Substitutions in a nanobody against Staphylococcus aureus 8-amino-7-oxononanoate synthase

The starting design was a 119-residue nanobody modelled against 8-amino-7-oxononanoate synthase from Staphylococcus aureus, with all three CDRs at the interface. The structures came from a model, and the effects on binding were predicted by scoring them, so nothing here was measured.

Target sequence, possibly a single domain: MYFIKRNIEKLINADDRRTKLNSLSKYFNQKLKALNVNYNSSNSPIKFIEFDDIEAAENIHQTLLKHHVFTSYLRYPTVTKPMLRISLSYFHTEQDIDRLFEILHQED

Starting nanobody: QVQLQESGGGLVQAGGSLRLSCAASGITISKHFVAWYRQTPGKQRERIAIIDIFGVTNYVDSVKGRFTISRDDAKNTMYLQMNSLIPEDTAVYYCNLNRIVGFRTEHFWGRGTQVTVSS

Folding the sequences together gives this model.
């Protein structure tokens, strides 16, 4: 029974990681929806955020790097407006997403 | 009704020091990117120091080690301590708050304060 049990545990662990990633991606989309911004409704873990200001996008990118939220910064000529690409991982938490949105959207 | 009020500018001898202050009302500075800019006549306004929303600071090379940006969250005020001043630091200094709402940016500016460094 070792072989069957071991293979089932591998499948459960892989499924748990996919389930967590999908949940995090849904949580991210919920945060986008709460900001009333247009967003792709797909549950992709790859998120693109377009900005209207190069300086703001650079400040946010540098802040995210310093707080270990890995992003790619896209700009001309790859894209026509400055853009951040954020890749969610199963190691991330809802708290990581909350911290990201504190940087991306500021309220008083 | 966001307002930024600068103070502390003036005339100073080379090698001297000044401390600029920027008091904010209608907005909480600790929740936003706050910065100091400066401008000489005929040139673009230059950001020289910035604090991010987590309190991490960055400086342009020309002021590193001489200028220190800080904030007092209880007073809702930010500061620029300027040491070892040189005539090239002569400029109008502006405080700035950058608010990001729905991935759009808003800049709020003070009126500016003149700093003049005599040789």

Numbering runs sequentially along each chain, without an antibody scheme. In the binder's CDR3, F103 lay in a hydrophobic patch formed by target L32, L35, V37, I49, F51 and L104, while the backbone of binder I100 and G102 hydrogen-bonded to target Q106 and H105. CDR2 laid F54 against target T63, H67, R99 and I103, all in helices. CDR1 placed F33 on target N59, I60 and Q106 and also reached the target's terminal D108. Each mutant was built on the best design so far, called the template, and compared with it.

1. G102→P/F103→V reduced predicted binding. Binder G102 had made a backbone hydrogen bond to target H105, and F103 had covered the hydrophobic patch. The mutant could not be placed reliably, so its contacts were unknown. Proline restricts the backbone and lacks an amide hydrogen, which may have disturbed the loop, but its effect could not be separated from that of the shorter valine. The starting design remained the template.

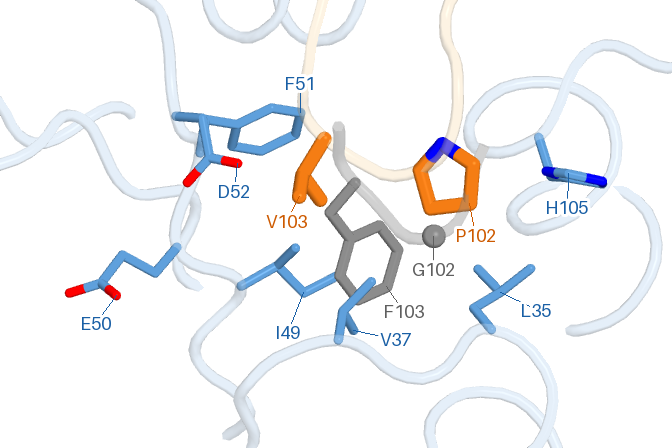
G102→P/F103→V near target L35, V37, I49, F51 and H105, with old side chains in gray, new ones in orange and target residues in blue. These views use one predicted model apiece and draw its polar contacts as dashes; the discussion ignores those that don't recur across predictions.

2. With G102→N/F103→L, predicted affinity rose. Binder N102 kept the backbone hydrogen bond to target H105, added another through its side chain and rested against target L35. Binder L103 retained the hydrophobic patch apart from target L32. Nearby, binder T105 gained hydrogen bonds to target D53 and A56, and binder H107 replaced Y37 as a partner of target E55. The added polar contacts plausibly helped, although neither substitution was tested alone. This mutant became the template.

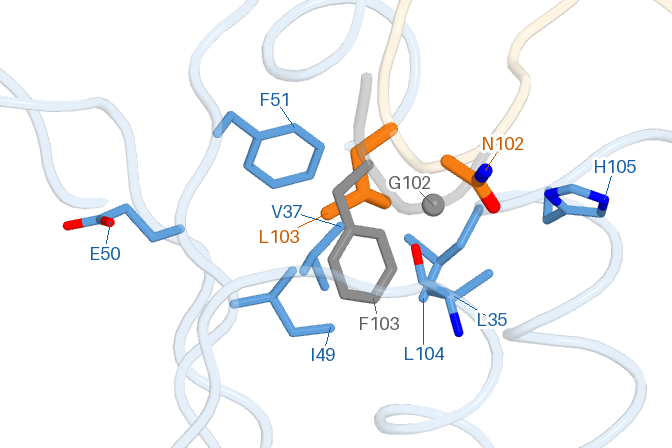
G102→N/F103→L beside target L35, V37, F51, L104 and H105.

3. D52→I/T105→K was far inferior by the score and was dropped. Binder D52 had rested on target T63, while T105 had hydrogen-bonded to target D53 and the backbone of A56. No dependable complex emerged. Lysine might seem suited to target D53 and E55, but its long side chain probably could not reproduce the close hydrogen bonding of a threonine hydroxyl.

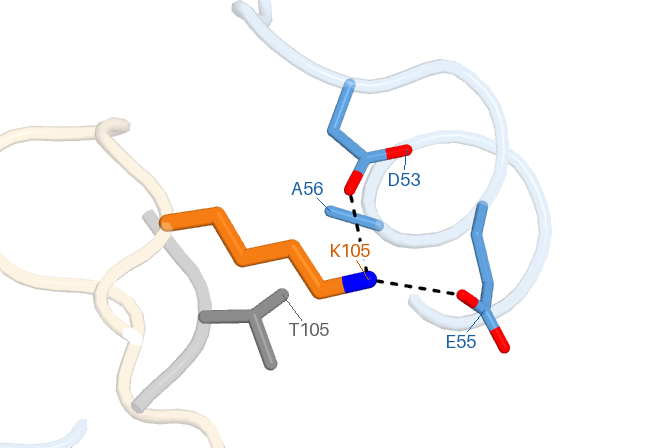
T105→K with target D53, E55 and A56.

4. Predicted affinity fell with N102→L. Leucine still touched target L35 and kept the backbone hydrogen bond to target H105, but its side chain could only lean against the histidine. Contacts from binder V56 to target K66 and from binder L103 to target L35 also disappeared. Since leucine and asparagine are similar in size, this single substitution suggested that the amide's hydrogen bond was useful. N102 stayed.

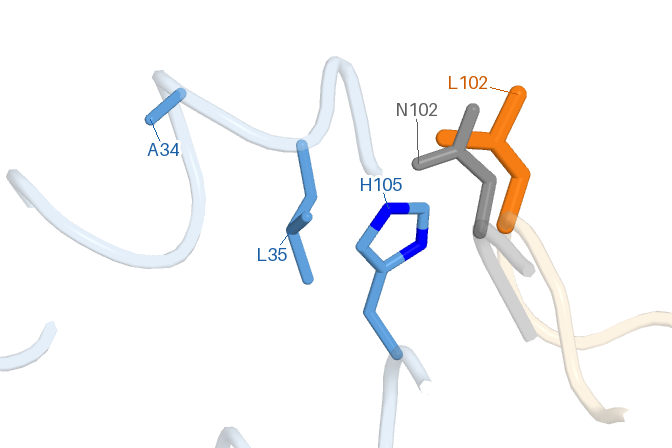
N102→L next to target A34, L35 and H105.

5. I53→T/L103→M sharply reduced predicted binding. Binder I53 had made hydrophobic contact with target I103, whereas threonine only grazed that area. In CDR3, methionine reached target I49, F51 and L104 but missed L35 and V37. Thinner nonpolar contact at both sites may have been responsible, with the share of each unknown. The template was kept.

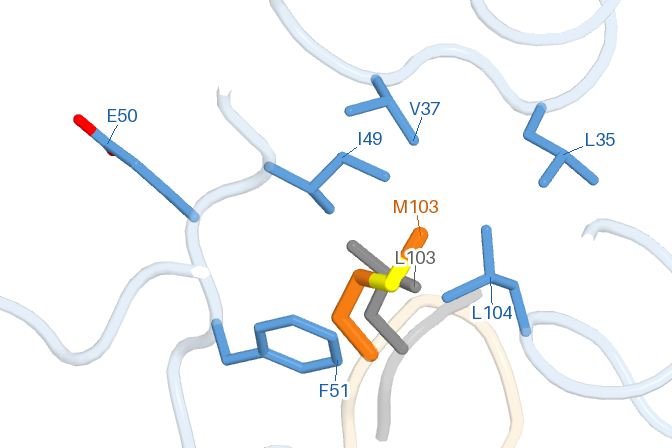
L103→M among target L35, V37, I49, F51 and L104.

6. R99→S/I100→S scored as inferior to the template and was set aside. Binder R99 lost its salt bridge to target D108. Binder S100 preserved the backbone hydrogen bonds to target Q106 but gave up isoleucine's side-chain contacts with target A56, I60 and Q106. New contacts elsewhere, including binder F33 against target I60, did not compensate. Backbone pairing apparently worked better with the charge pair and nonpolar cover around it.

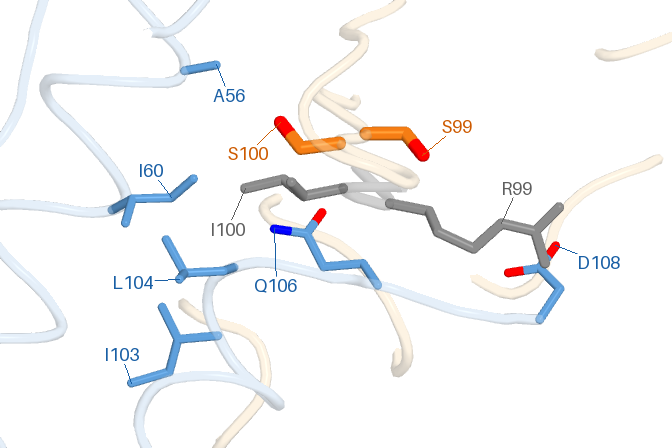
R99→S/I100→S with target A56, I60, Q106 and D108.

7. Predicted affinity fell steeply for H32→W/V101→R, and neither substitution was kept. Binder H32 had hydrogen-bonded to target Q106 and D108, while V101 had only brushed target H105 and Q106. The model found no convincing arrangement for the mutant. Larger side chains may have crowded the target's C-terminal tail, even though its acidic end might otherwise suit arginine.

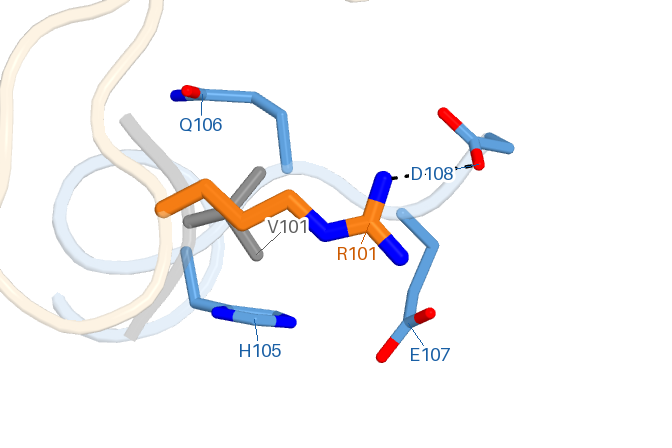
V101→R beside target H105, Q106, E107 and D108.

8. F33→P/I100→T left predicted binding greatly reduced. Binder F33 had covered target N59, T63 and Q106, and I100 had sat against target A56, I60 and Q106. The mutant's placement was uncertain, but both substitutions removed nonpolar surface from the middle of the interface, and proline may also have distorted the end of CDR1. The template did not change.

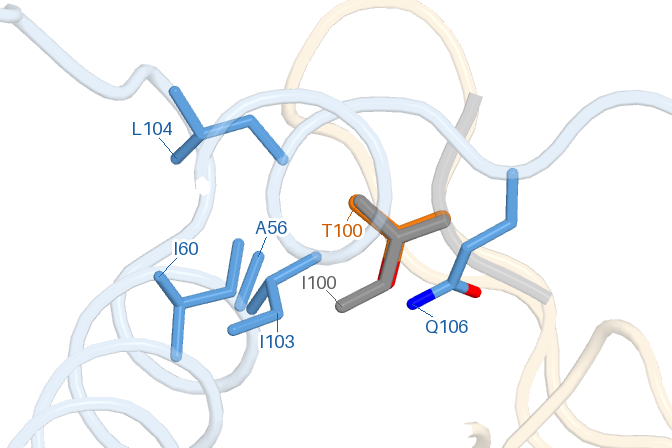
I100→T near target A56, I60, L104 and Q106.

9. By the score, F54→K/R104→E was far inferior, and it was discarded. Binder F54 had lain against target T63, H67 and I103, and R104 had formed a salt bridge with target D52. There was no trustworthy structure to inspect. Chemically, either change could have hurt, since lysine replaced a flat ring with a flexible cation and glutamate would face a like charge.

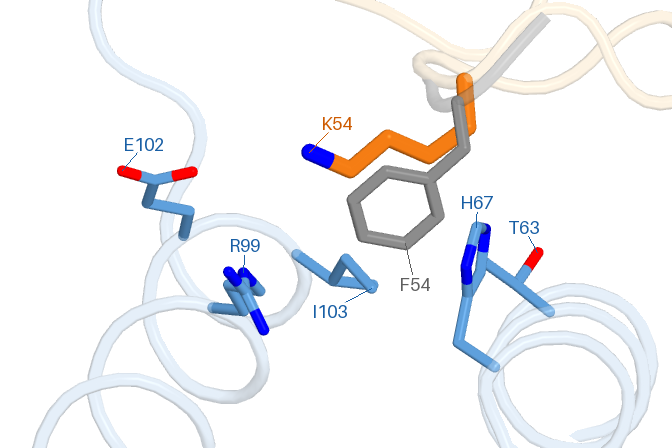
F54→K with target T63, H67, R99 and I103.

10. H32→F/I50→F caused a large fall in predicted affinity. Phenylalanine could not supply the hydrogen bonds that binder H32 had made to target Q106 and D108. Framework residue I50 had been only marginally in contact with target N59, and a ring there may have been hard to accommodate. Without a well-defined complex, both explanations remained tentative. The template stood.

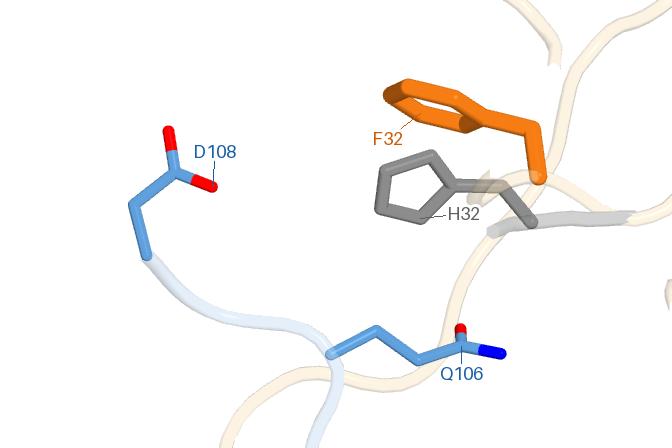
H32→F beside target Q106 and D108.

11. Predicted binding was much reduced by F33→L/F54→H, so neither was carried forward. The binder's two phenylalanines had both touched target T63, with F33 extending to target N59 and Q106 and F54 to target H67 and I103. The mutant did not settle into a reliable position. A smaller aliphatic group and a more polar ring may have covered this helical surface less well.

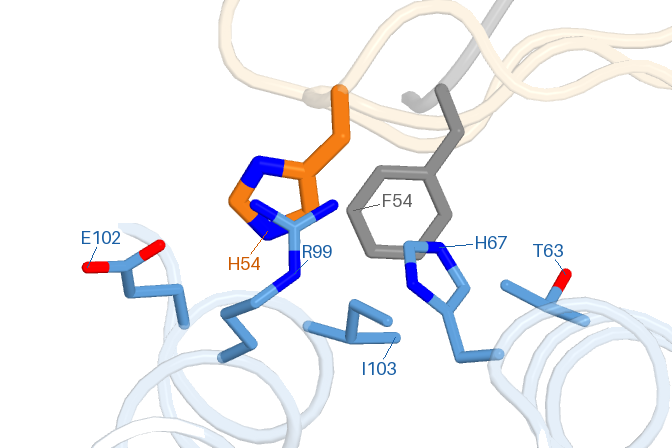
F54→H against target T63, H67, R99 and I103.

12. T28→K/L103→T left predicted binding essentially unchanged. Binder T28 had only skimmed target D108, and lysine found no lasting partner. Binder T103 lost target L35 but still contacted V37, I49, F51 and L104, and its backbone hydrogen-bonded to that of target L104. Elsewhere, binder Y37 regained its bond to target E55, while T105 lost its bonds to target D53. Gains and losses seemed to balance, suggesting that the patch did not require a large side chain. The template was retained.

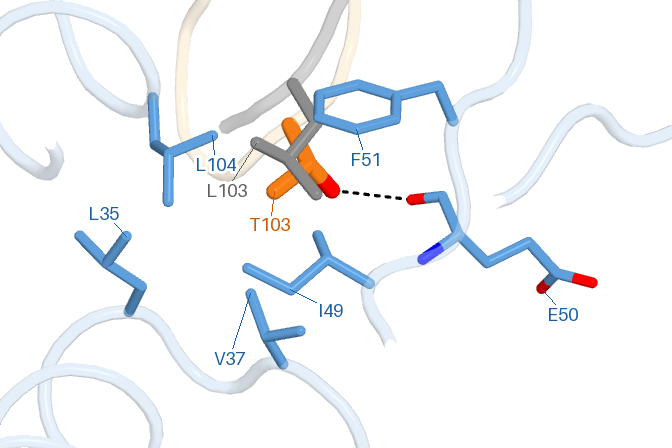
L103→T among target V37, I49, F51 and L104.

13. With F54→D/N102→W, predicted affinity fell a long way, and the pair was rejected. Aspartate put a short, charged group where the binder's ring had met target T63, H67 and I103. Tryptophan replaced the compact amide bonded to target H105 with a much bulkier ring system. Lost hydrophobic contact and crowding were both plausible, but the complex was too uncertain to tell.

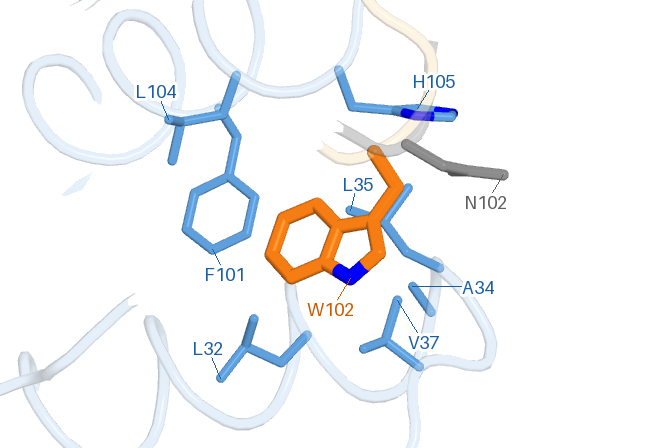
N102→W near target L35, V37, L104 and H105.

14. V101→I scored about level with the template. Valine had made only glancing contact with target H105 and Q106, whereas the longer isoleucine rested on target H105 and E107. Meanwhile, binder H32 lost its hydrogen bond to target Q106. That loss may have offset the added contact, and V101 was kept.

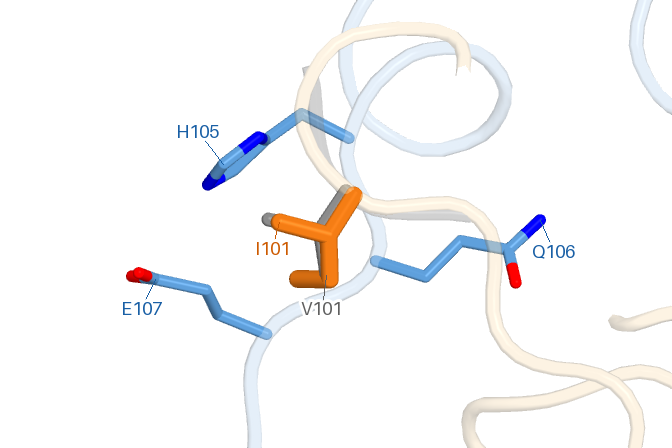
V101→I with target H105, Q106 and E107.

15. I27→Y/D52→R proved far inferior by the score and was not adopted. Binder I27 had been at the edge of contact with target D108, and binder D52 had sat against target T63. No credible binding geometry was obtained. Arginine would bring a long, positive side chain close to target K66 and H67, which may have been unfavorable, though the tyrosine could also have contributed.

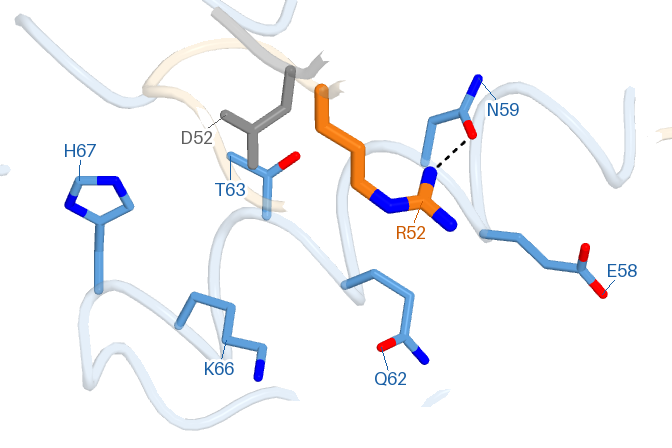
D52→R beside target N59, Q62, T63, K66 and H67.

16. Predicted binding was reduced with D52→T/N58→H. Binder T52 contacted target T63 as aspartate had, and binder position 58 exchanged a faint contact with target K66 for an equally faint one with Q62. These contacts did not explain the decline. Removing a negative charge near target K66 was one possible cause. The template stayed as it was.

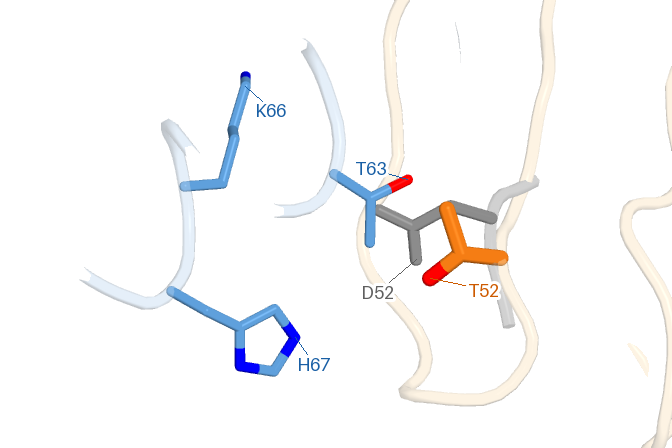
D52→T with target T63, K66 and H67.

17. After G26→V, predicted binding was about the same. Binder G26 had scarcely reached target D108, and valine made no consistent contact, although binder H32 now leaned on D108. The position seemed too peripheral for an added side chain to matter, and glycine remained.

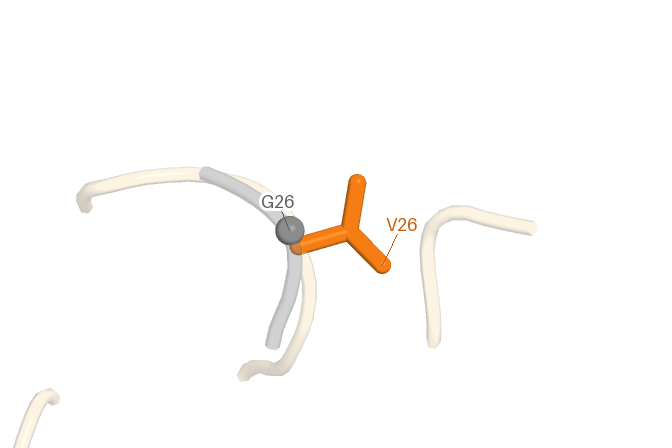
G26→V, with no target residue close enough to be drawn.

18. V56→G improved predicted binding. Valine had lain against target K66, whereas glycine made only light contact with K66 and H67. In exchange, the backbone of neighboring binder T57 gained a hydrogen bond to target K66. Removing the branched side chain probably gave the lysine access to the main chain, or let the CDR2 turn relax toward it. This mutant became the template.

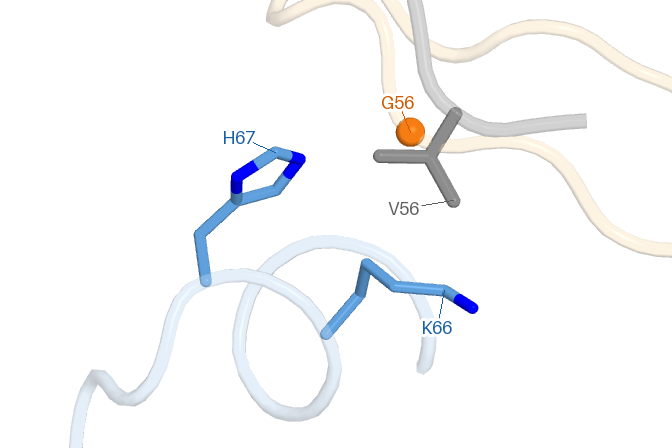
V56→G next to target K66 and H67.

19. Predicted affinity rose with F33→Y/I53→M. Binder Y33 kept its ring against target N59 and T63, lost contact with target I103, and added hydrogen bonds to T63 and the backbone of N59. Binder M53 stayed on target I103 but no longer reached E102. Binder D52 also gained contact with target H67, as did binder I100 with target L104. The tyrosine hydroxyl offered the most obvious explanation, but its contribution was not separated from methionine's. Both substitutions were kept.

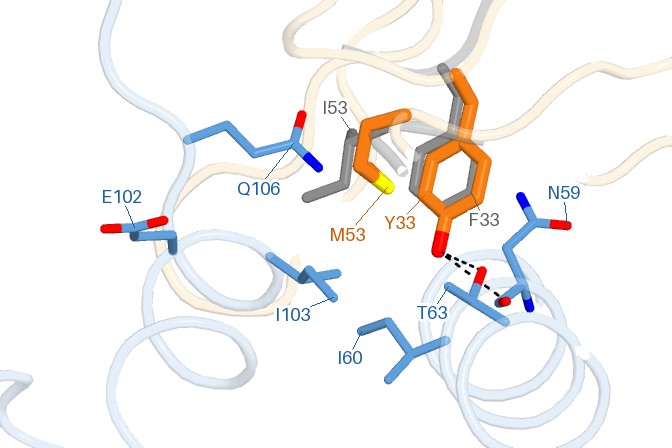
F33→Y/I53→M with target N59, T63, E102 and I103.

The best design overall was mutant 19, which carried F33→Y/I53→M/V56→G/G102→N/F103→L. It was far superior to the starting design by the score, and its interface was predicted with confidence.

Final nanobody: QVQLQESGGGLVQAGGSLRLSCAASGITISKHYVAWYRQTPGKQRERIAIIDMFGGTNYVDSVKGRFTISRDDAKNTMYLQMNSLIPEDTAVYYCNLNRIVNLRTEHFWGRGTQVTVSS

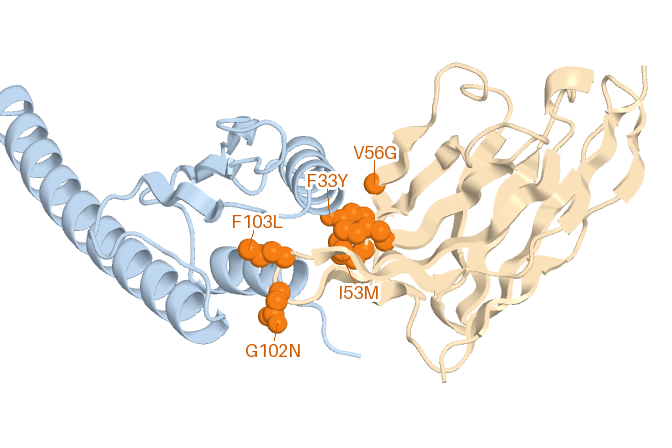
The whole final complex, with the target in pale blue, the binder in pale orange and side chains that differ from the start as orange spheres.

Taken together, the predictions favored a CDR3 that paired its backbone with target L104 through Q106 and surrounded those bonds with suitable side chains. On the binder, that meant hydrophobic I100 over target A56 and I60, a compact hydrogen-bonding N102 beside target H105, and a moderately sized residue at 103 on target V37, F51 and L104. Leucine served there, and threonine was tolerated in a paired mutant. The target's acidic D52, D53 and E55 were met by binder R104, T105 and H107, which supplied a positive charge and hydrogen-bonding groups.

On the target's helical face, the predictions favored aromatic residues at binder positions 33 and 54, with Y33 also hydrogen-bonding to target N59 and T63. The best design combined these with a nonpolar residue at binder 53 against target I103, aspartate at binder 52 beside target H67, and glycine at binder 56 next to the backbone bond to target K66. Binder H32 provided a polar partner for the target's tail, while changes at binder 26 and 28 and a conservative one at 101 made little difference.

The predictions disfavored mutants with proline at binder 33 or 102, polar or charged replacements for F54, small polar residues at 53 or 100, replacements for H32 or D52, charge reversal at 104, or lysine at 105. Those warnings came from paired substitutions, so they apply most firmly to the pairs tested. The clearest single-position preferences were asparagine over leucine at binder 102 and glycine over valine at binder 56.